# Mutating a minibinder against ribosomal protein bL9

The target was large ribosomal subunit protein bL9 from Chlamydiota.

Target sequence: MAIKLLLTSDVDDLGRSGDVVSVKSGYARNFLLPRGVAVFADKNAFRMQAKLQEERAKRATEDLKEAEALAKRLQDVTLTAIVKIDQEGHMYGSVSVLDIVDLLKDQQNVEIEKRFVLLKNPIKTTGIHTVGLKFKEDVEASLILKVTPEEVNGTKPPKGPEVKEKEKTEEE

Starting binder sequence: GSSRPKYANIFIAEKKDGSARLIIFFAYDENANPLSEEEIKEIKKKIRELLKEPDLKEKIKEYLRKKGIEVKFFSYRVIDDQ

Modelled complex:
Amino acid sequence: MAIKLLLTSDVDDLGRSGDVVSVKSGYARNFLLPRGVAVFADKNAFRMQAKLQEERAKRATEDLKEAEALAKRLQDVTLTAIVKIDQEGHMYGSVSVLDIVDLLKDQQNVEIEKRFVLLKNPIKTTGIHTVGLKFKEDVEASLILKVTPEEVNGTKPPKGPEVKEKEKTEEE
Amino acid sequence: GSSRPKYANIFIAEKKDGSARLIIFFAYDENANPLSEEEIKEIKKKIRELLKEPDLKEKIKEYLRKKGIEVKFFSYRVIDDQ
Repeated sequence: MAIKLLLTSDVDDLGRSGDVVSVKSGYARNFLLPRGVAVFADKNAFRMQAKLQEERAKRATEDLKEAEALAKRLQDVTLTAIVKIDQEGHMYGSVSVLDIVDLLKDQQNVEIEKRFVLLKNPIKTTGIHTVGLKFKEDVEASLILKVTPEEVNGTKPPKGPEVKEKEKTEEE
Repeated sequence: GSSRPKYANIFIAEKKDGSARLIIFFAYDENANPLSEEEIKEIKKKIRELLKEPDLKEKIKEYLRKKGIEVKFFSYRVIDDQ
């Protein structure tokens, strides 16, 4: 026999806070109701339903606002990854999702979750790449990743920082 | 006219560019059963079209009323500038 419950919390594989669901009575009695994540869908629950839905909508609206601001901040961003290549032009490694997140933090002071980066396979070639992003509330963005080979066979000095090695030994 | 009442709660946000987005749509019958996924999908598609028109609130309510759905809650929020 199915019982109607109003979810007061998100429940994996069942629904979100504010949803009304039909479940088997054993599942309701032995799992959902005792854990306090649902209540019977009666008249008092229906008055509560709109408030739960409004709170969920408020969170979604705030997430949308943040996602839109983040997408706008990244609109014209280009990240630069400097990589080593062999004599045939092959990269010794790749640029992964985690590398892109690190580059955003280092070069743009923007912290994002790895799951927002739409990259099926690590980037294994030099050049200019477009990397897609998908934030909360399906807000889409993109950025340019410039993968530049490091100069290794010329007489030019490295352009890296001139940091004294003695300062690094204090880390022990 | 339907002989069996149905209800909806609708939550809309207006983005900074002035466009409106459907945030959440809930629909259920008098016995608290949610409408079918196919029916909800159809209604959401129409609502998104109506969000592009003037007087969107009244047009959405009238569309739903013609399908026998009474709007119980209609929330419209402007995303603030903070």

All structures and outcomes here came from computer prediction, and none was confirmed by experiment.

## Design 1: Lys15Tyr and Asn33Trp

In the starting binder, the first template, Lys15 on strand 1 lay against the target's Leu64 and formed a salt bridge with its Glu68. Loop residue Asn33 hydrogen-bonded to the target's Lys4. With Lys15Tyr and Asn33Trp, the binder likely ranked below the template. It could not be placed reliably, perhaps because aromatic rings were poor substitutes for these polar contacts.

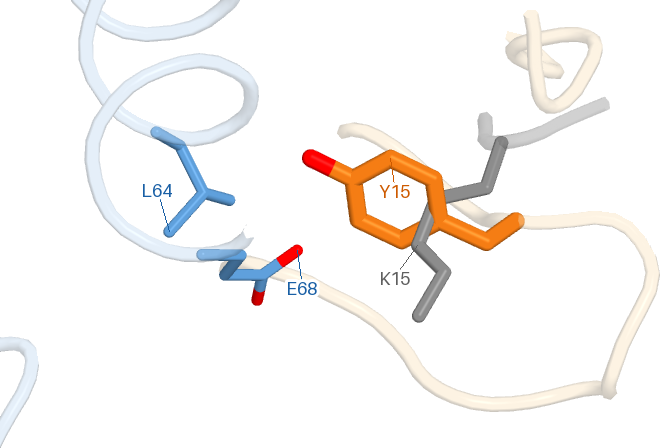
Lys15Tyr near the target's Leu64 and Glu68, with the old side chain gray, the new one orange and target residues blue. Each close-up shows one of several predicted models, with close polar atoms joined by dashes; the description keeps to bonds found in a majority of the models.

## Design 2: Arg21His and Phe26His

On strand 2, Arg21 touched the target's Leu64 and hydrogen-bonded to its Glu137 backbone, while Phe26 rested on its Gln53 and Arg56. Once both histidines were introduced, the predicted interaction weakened. The binding mode was uncertain. Histidine has less reach than arginine and less nonpolar surface than phenylalanine, and either loss could have mattered.

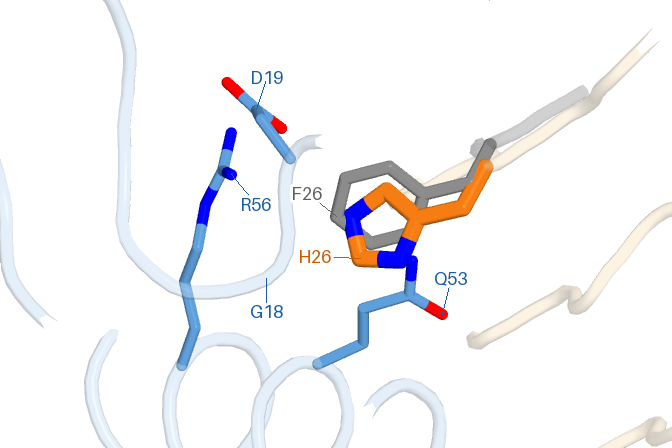
Phe26His, overlaid on the template's pose, near the target's Gln53 and Arg56.

## Design 3: Ile24Leu and Phe73Ile

Ile24 on strand 2 contacted the target's Arg56 and Ala57, whereas Phe73 on strand 4 had no consistent partner. In silico, the double variant's affinity improved greatly, and it became the template.

Leu24 kept the same partners, Ile73 grazed the target's Ala50 and Glu54, and binder Pro34 gained contact with the target's Val20. Reshaping two hydrophobic side chains may have seated the strands better against the target helix, though these modest contact changes hardly explained so large a gain, and neither mutation was tested alone.

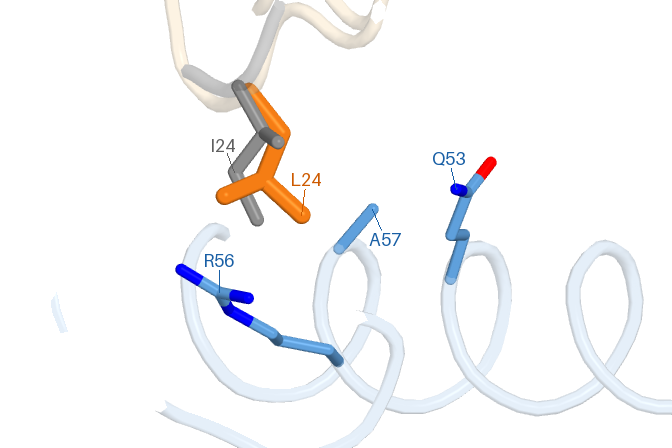
Ile24Leu beside the target's Gln53, Arg56 and Ala57.

## Design 4: Ala32Gly

Loop residue Ala32 leaned on the target's Phe46. With Ala32Gly, the binder likely ranked above the template, and it took over that role.

Gly32 only brushed the target's Lys4 and Val20. However, binder Tyr7 now met the target's Phe46 and hydrogen-bonded to its Gln49, and binder Phe26 regained contact with the target's Arg56. Losing a methyl group and freeing the backbone may have let neighboring residues settle closer. Ile24Leu, Phe73Ile and Ala32Gly were all carried forward.

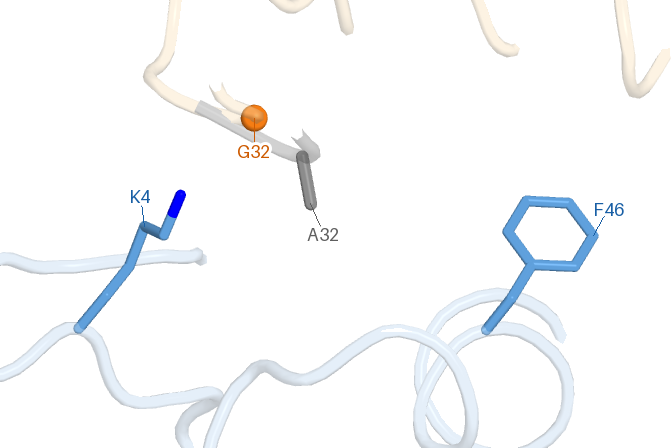
Ala32Gly near the target's Lys4 and Phe46.

## Design 5: Ile23Ala and Phe26Tyr

On strand 2, Ile23 touched the target's Ala57, and Phe26 its Gln53 and Arg56. Once Ile23Ala and Phe26Tyr were introduced, the predicted interaction weakened sharply. No dependable arrangement emerged. Alanine may have left a gap, or the tyrosine hydroxyl may have fitted poorly, but the pairing could not separate these effects.

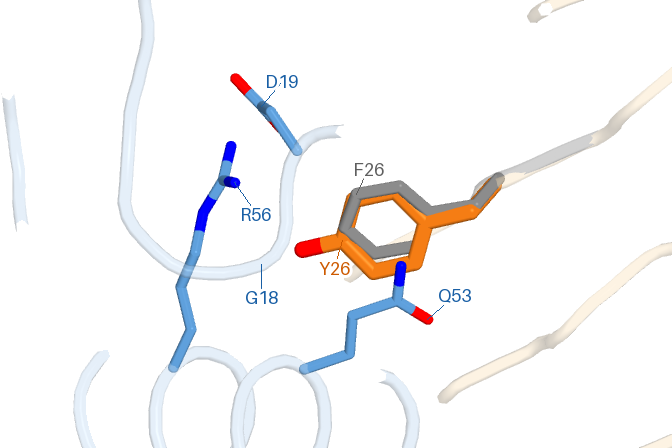
Phe26Tyr, overlaid on the template's pose, near the target's Asp19, Gln53 and Arg56.

## Design 6: Tyr7Leu and Leu24Trp

Tyr7 on strand 1 engaged the target's Phe46 and Gln49, while Leu24 sat against its Arg56 and Ala57. In silico, this variant's affinity declined steeply relative to the template. Its placement was unresolved. Leucine cannot make tyrosine's hydrogen bond, and tryptophan may have been too bulky to lie against the helix.

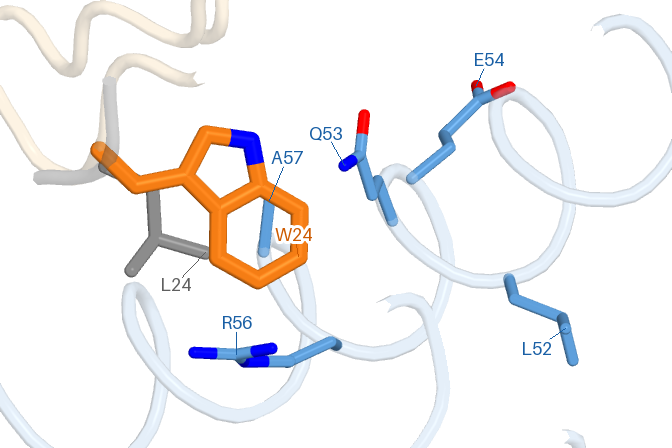
Leu24Trp beside the target's Gln53, Arg56 and Ala57.

## Design 7: Phe11Tyr and Ile79Glu

Phe11 on strand 1 covered the target's Gln53, Glu54 and Ala57, and loop residue Ile79 nestled among its Thr61, Leu64 and Lys65. With Phe11Tyr and Ile79Glu, the binder likely ranked far below the template.

Tyr11 kept its partners, but Glu79 only skimmed the target's Lys65. Binder Ile23 and Tyr76 gained contacts, while Tyr7, Lys72 and Ile73 lost theirs with the target's Phe46 or Ala50. Putting a charge on a largely nonpolar patch was a plausible cause, although the added hydroxyl could have contributed.

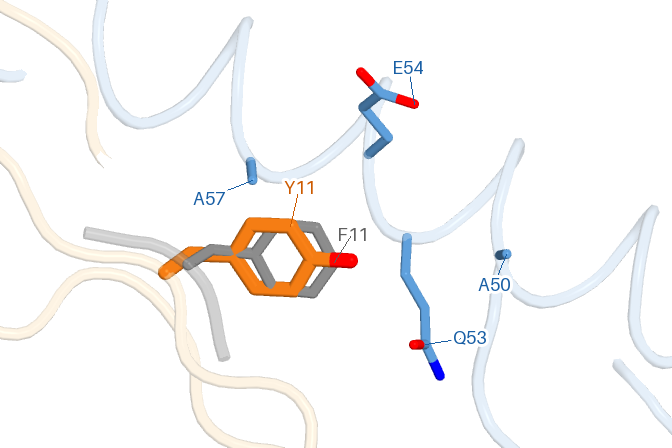
Phe11Tyr among the target's Ala50, Gln53, Glu54 and Ala57.

## Design 8: Leu24Phe and Asn33Asp

Leu24 contacted the target's Arg56 and Ala57, while Asn33 by now scarcely reached its Lys4. Once Leu24Phe and Asn33Asp were introduced, the predicted interaction weakened greatly.

Asp33 formed a salt bridge with the target's Lys4, and Phe24 traded the target's Ala57 for Gln53. Binder Phe26 moved from the target's Arg56 to Gln49, and binder Tyr7 lost both its contacts. The larger ring may have displaced its neighbors, at a cost the new charge pair did not repay.

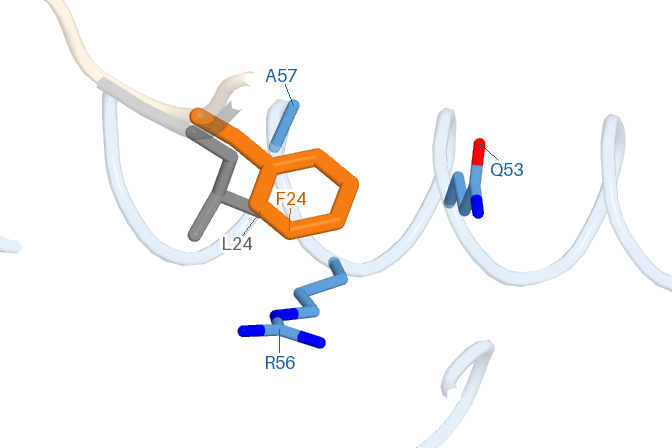
Leu24Phe beside the target's Gln53, Arg56 and Ala57.

## Design 9: Phe26Tyr

Phe26, which rested on the target's Gln53 and Arg56, was now mutated alone. In silico, the Phe26Tyr variant's affinity declined relative to the template.

Tyr26 stayed on the target's Gln53, but a hydrogen bond replaced its packing against Arg56. Nonpolar contact apparently served better here, perhaps because a hydroxyl must shed water to enter an interface. The larger drop in design 5 suggested that Ile23Ala had added a penalty.

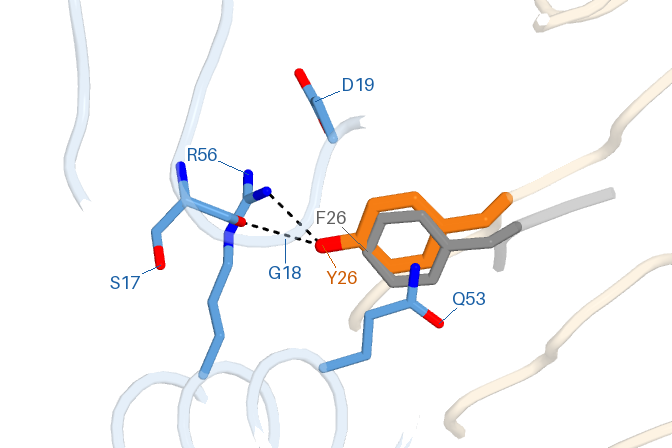
Phe26Tyr near the target's Gly18, Asp19, Gln53 and Arg56.

## Design 10: Asn33Glu and Lys72Asn

Asn33 lightly touched the target's Lys4, and another loop residue, Lys72, lay against the target's Phe46. With Asn33Glu and Lys72Asn, the binder likely ranked below the template.

Glu33 formed a salt bridge with the target's Lys4, but Asn72 found no lasting partner. Binder Ile23 gained the target's Ala60, while binder Tyr7 lost both contacts and Tyr28 left the target's Val20. Lysine's long hydrocarbon stem may have been missed. Alternatively, since Tyr7 also detached in design 8, an acid at position 33 may have tugged this region out of place.

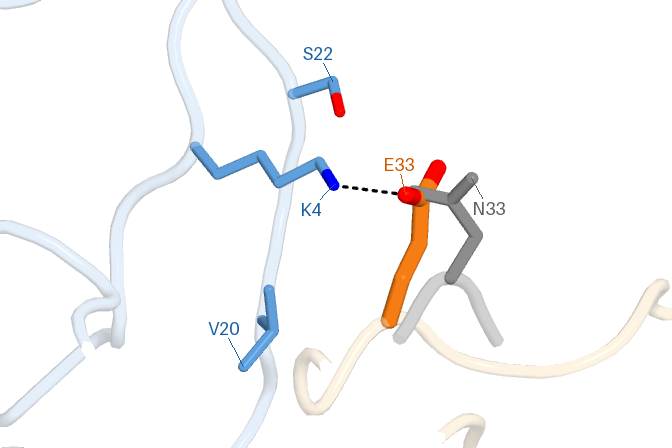
Asn33Glu near the target's Lys4, Val20 and Ser22.

## Design 11: Asn9Gln and Phe26Tyr

Asn9 on strand 1 hydrogen-bonded to the target's Gln53, which Phe26 also touched along with the target's Arg56. Once Asn9Gln and Phe26Tyr were introduced, the predicted interaction weakened severely. The complex could not be modelled with confidence. Because Phe26Tyr alone cost less, glutamine's extra length probably added harm, at least alongside the tyrosine.

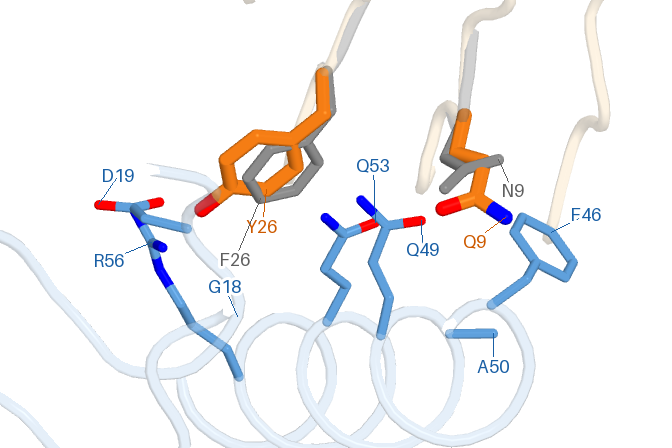
Asn9Gln and Phe26Tyr, overlaid on the template's pose, near the target's Gln49, Gln53 and Arg56.

## Design 12: Gln82Ser

The binder's last residue, Gln82, made glancing contact with the target's Lys65. In silico, the Gln82Ser variant's affinity was on par with the template, which was retained. Ser82 made a backbone hydrogen bond to that lysine, but such a bond at a presumably mobile chain end seemed to add little.

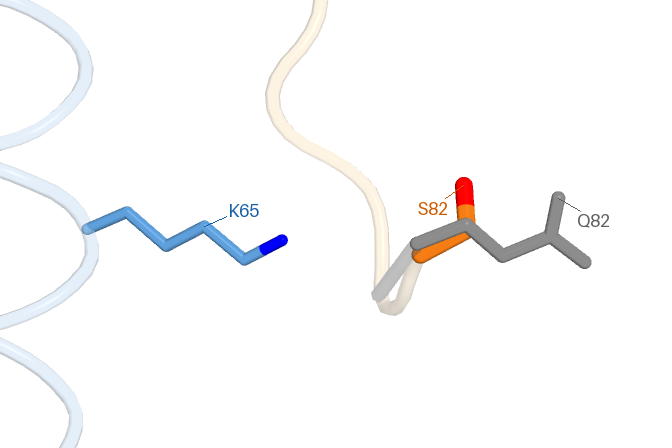
Gln82Ser beside the target's Lys65.

## Design 13: Tyr28Leu

Tyr28 on strand 2 lay against the target's Val20 and Gln49 and hydrogen-bonded to its Gln49 and Gln53. With Tyr28Leu, the binder likely ranked far below the template.

Leu28 kept only the target's Val20, and the binder shifted. Its Ala20 and Leu22 gained contacts, but Tyr7 left the target's Phe46, Lys15 lost its salt bridge and Arg21 lost its hydrogen bond. Tyrosine's ring and hydroxyl probably helped fix the orientation of the whole binder.

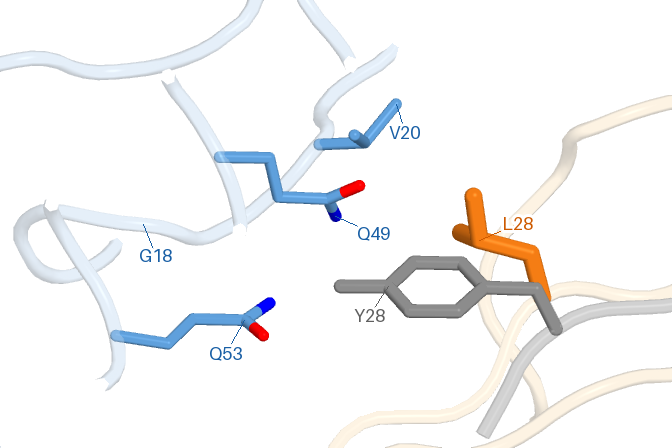
Tyr28Leu among the target's Val20, Gln49 and Gln53.

## Design 14: Arg77Phe

Arg77 on strand 4 formed a salt bridge with the target's Glu54 and touched its Lys58. Once Arg77Phe was introduced, the predicted interaction weakened.

Phe77 spread over the target's Ala57, Lys58 and Thr61, but the salt bridge was gone. Binder Tyr7 also lost both contacts, and Tyr28 left the target's Val20. The charge pair apparently positioned the binder better than the added hydrophobic contact did.

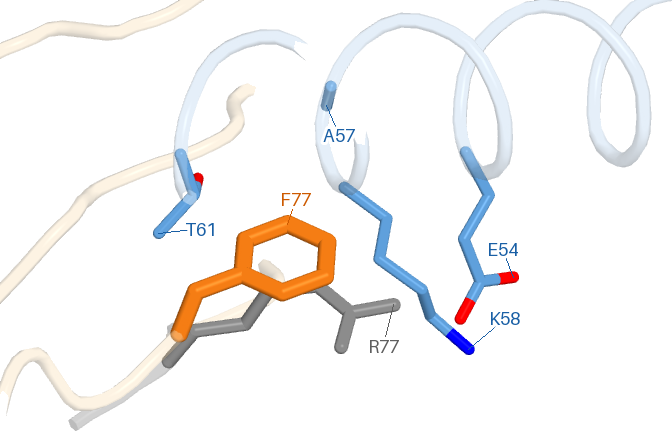
Arg77Phe near the target's Glu54, Ala57, Lys58 and Thr61.

## Design 15: Asp80Phe

Loop residue Asp80 held the target's Lys65 through a backbone hydrogen bond and a salt bridge. In silico, the Asp80Phe variant's affinity roughly matched that of the template, which stayed in place. Phe80 made no persistent contact, suggesting that those bonds, probably exposed to water, had contributed little.

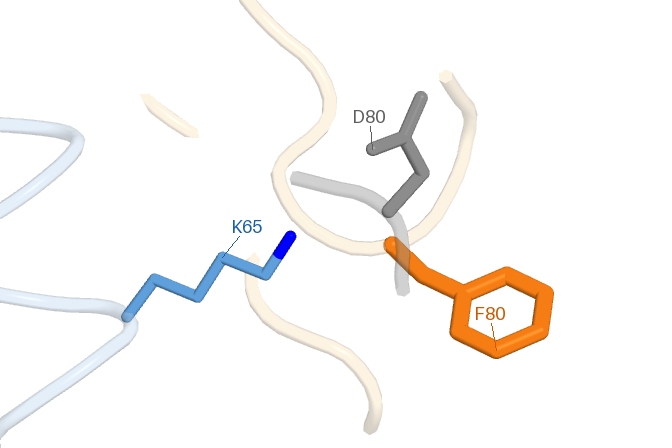
Asp80Phe near the target's Lys65.

## Design 16: Ile23Tyr

Ile23 on strand 2 sat against the target's Ala57. With Ile23Tyr, the binder likely ranked far below the template. No trustworthy binding mode was found. Together with design 5, this suggested a snug site, overfilled by tyrosine and perhaps underfilled by alanine.

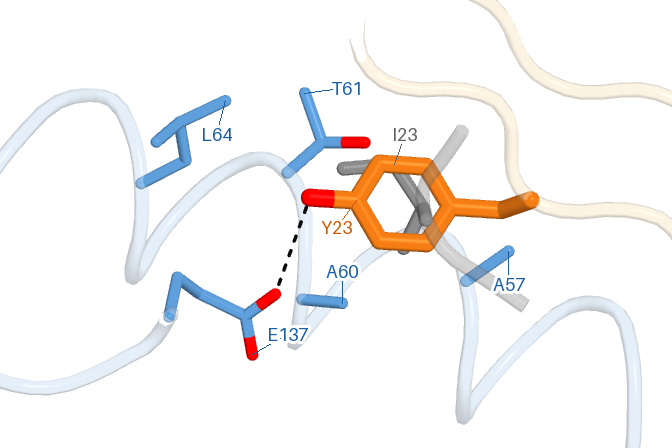
Ile23Tyr near the target's Ala57, Ala60, Thr61 and Leu64.

## Design 17: Arg21Lys

Arg21 touched the target's Leu64 and hydrogen-bonded to its Glu137 backbone. Once Arg21Lys was introduced, the predicted interaction persisted essentially unaltered, and the template was kept. Lys21 reproduced both contacts. A long stem ending in a positive hydrogen-bond donor seemed sufficient, something histidine had not offered in design 2.

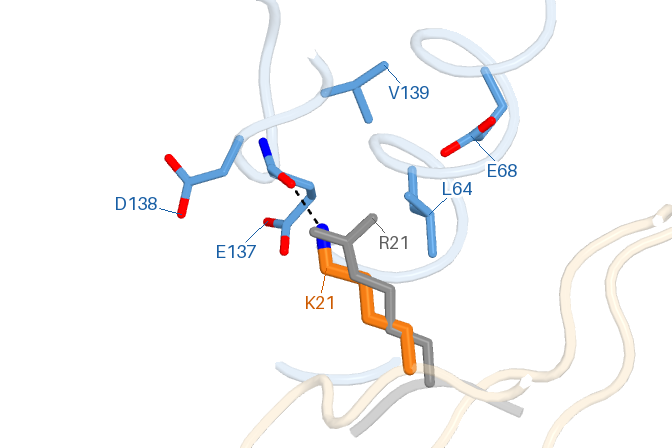
Arg21Lys near the target's Leu64, Glu68 and Glu137.

## The final binder

Design 4, carrying Ile24Leu, Ala32Gly and Phe73Ile, was the best overall. It had a confidently modelled interface and was predicted to bind far better than the starting binder.

Final sequence: GSSRPKYANIFIAEKKDGSARLILFFAYDENGNPLSEEEIKEIKKKIRELLKEPDLKEKIKEYLRKKGIEVKIFSYRVIDDQ

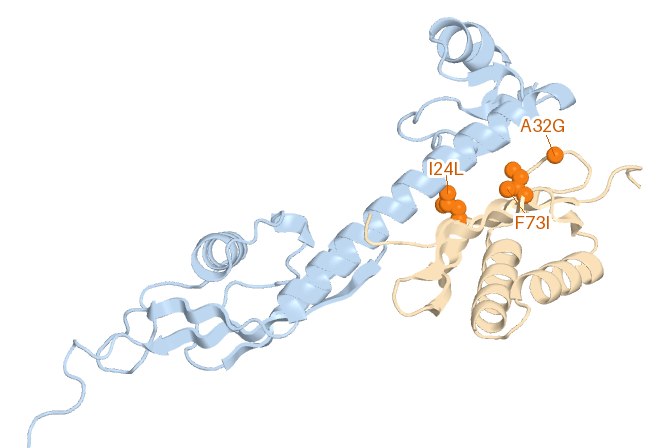
The final complex, with the target pale blue, the binder pale orange and side chains that differ from the start as orange spheres.

## What this target wants from a binder

The predictions favored binder strands fitted closely along the target's helical surface from Phe46 to Glu68. Around the target's Ala57, they favored medium aliphatic side chains, Ile23 and Leu24, flanked by Phe11 and Phe26. Ile73 and Ile79 extended this nonpolar contact toward the target's Ala50 and Leu64. A glycine at binder position 32 appeared to help Tyr7 reach the target's Phe46, which binder Lys72 also touched.

The favored polar contacts were binder Tyr28 with the target's Gln49 and Gln53, Asn9 with its Gln53, and Arg77 with its Glu54. Binder Lys15 paired with the target's Glu68, and either arginine or lysine at position 21 reached its Glu137 backbone. Binder positions 80 and 82 tolerated the changes tried.

Single mutations argued against tyrosine at 23 or 26, leucine at 28 and phenylalanine at 77. Paired mutations gave less certain warnings against aromatics at 24, alanine at 23, glutamine at 9 and acids at 33 or 79. Overall, the predictions favored subtle improvements in fit over added bulk, or over new polar bonds that came at the expense of existing packing.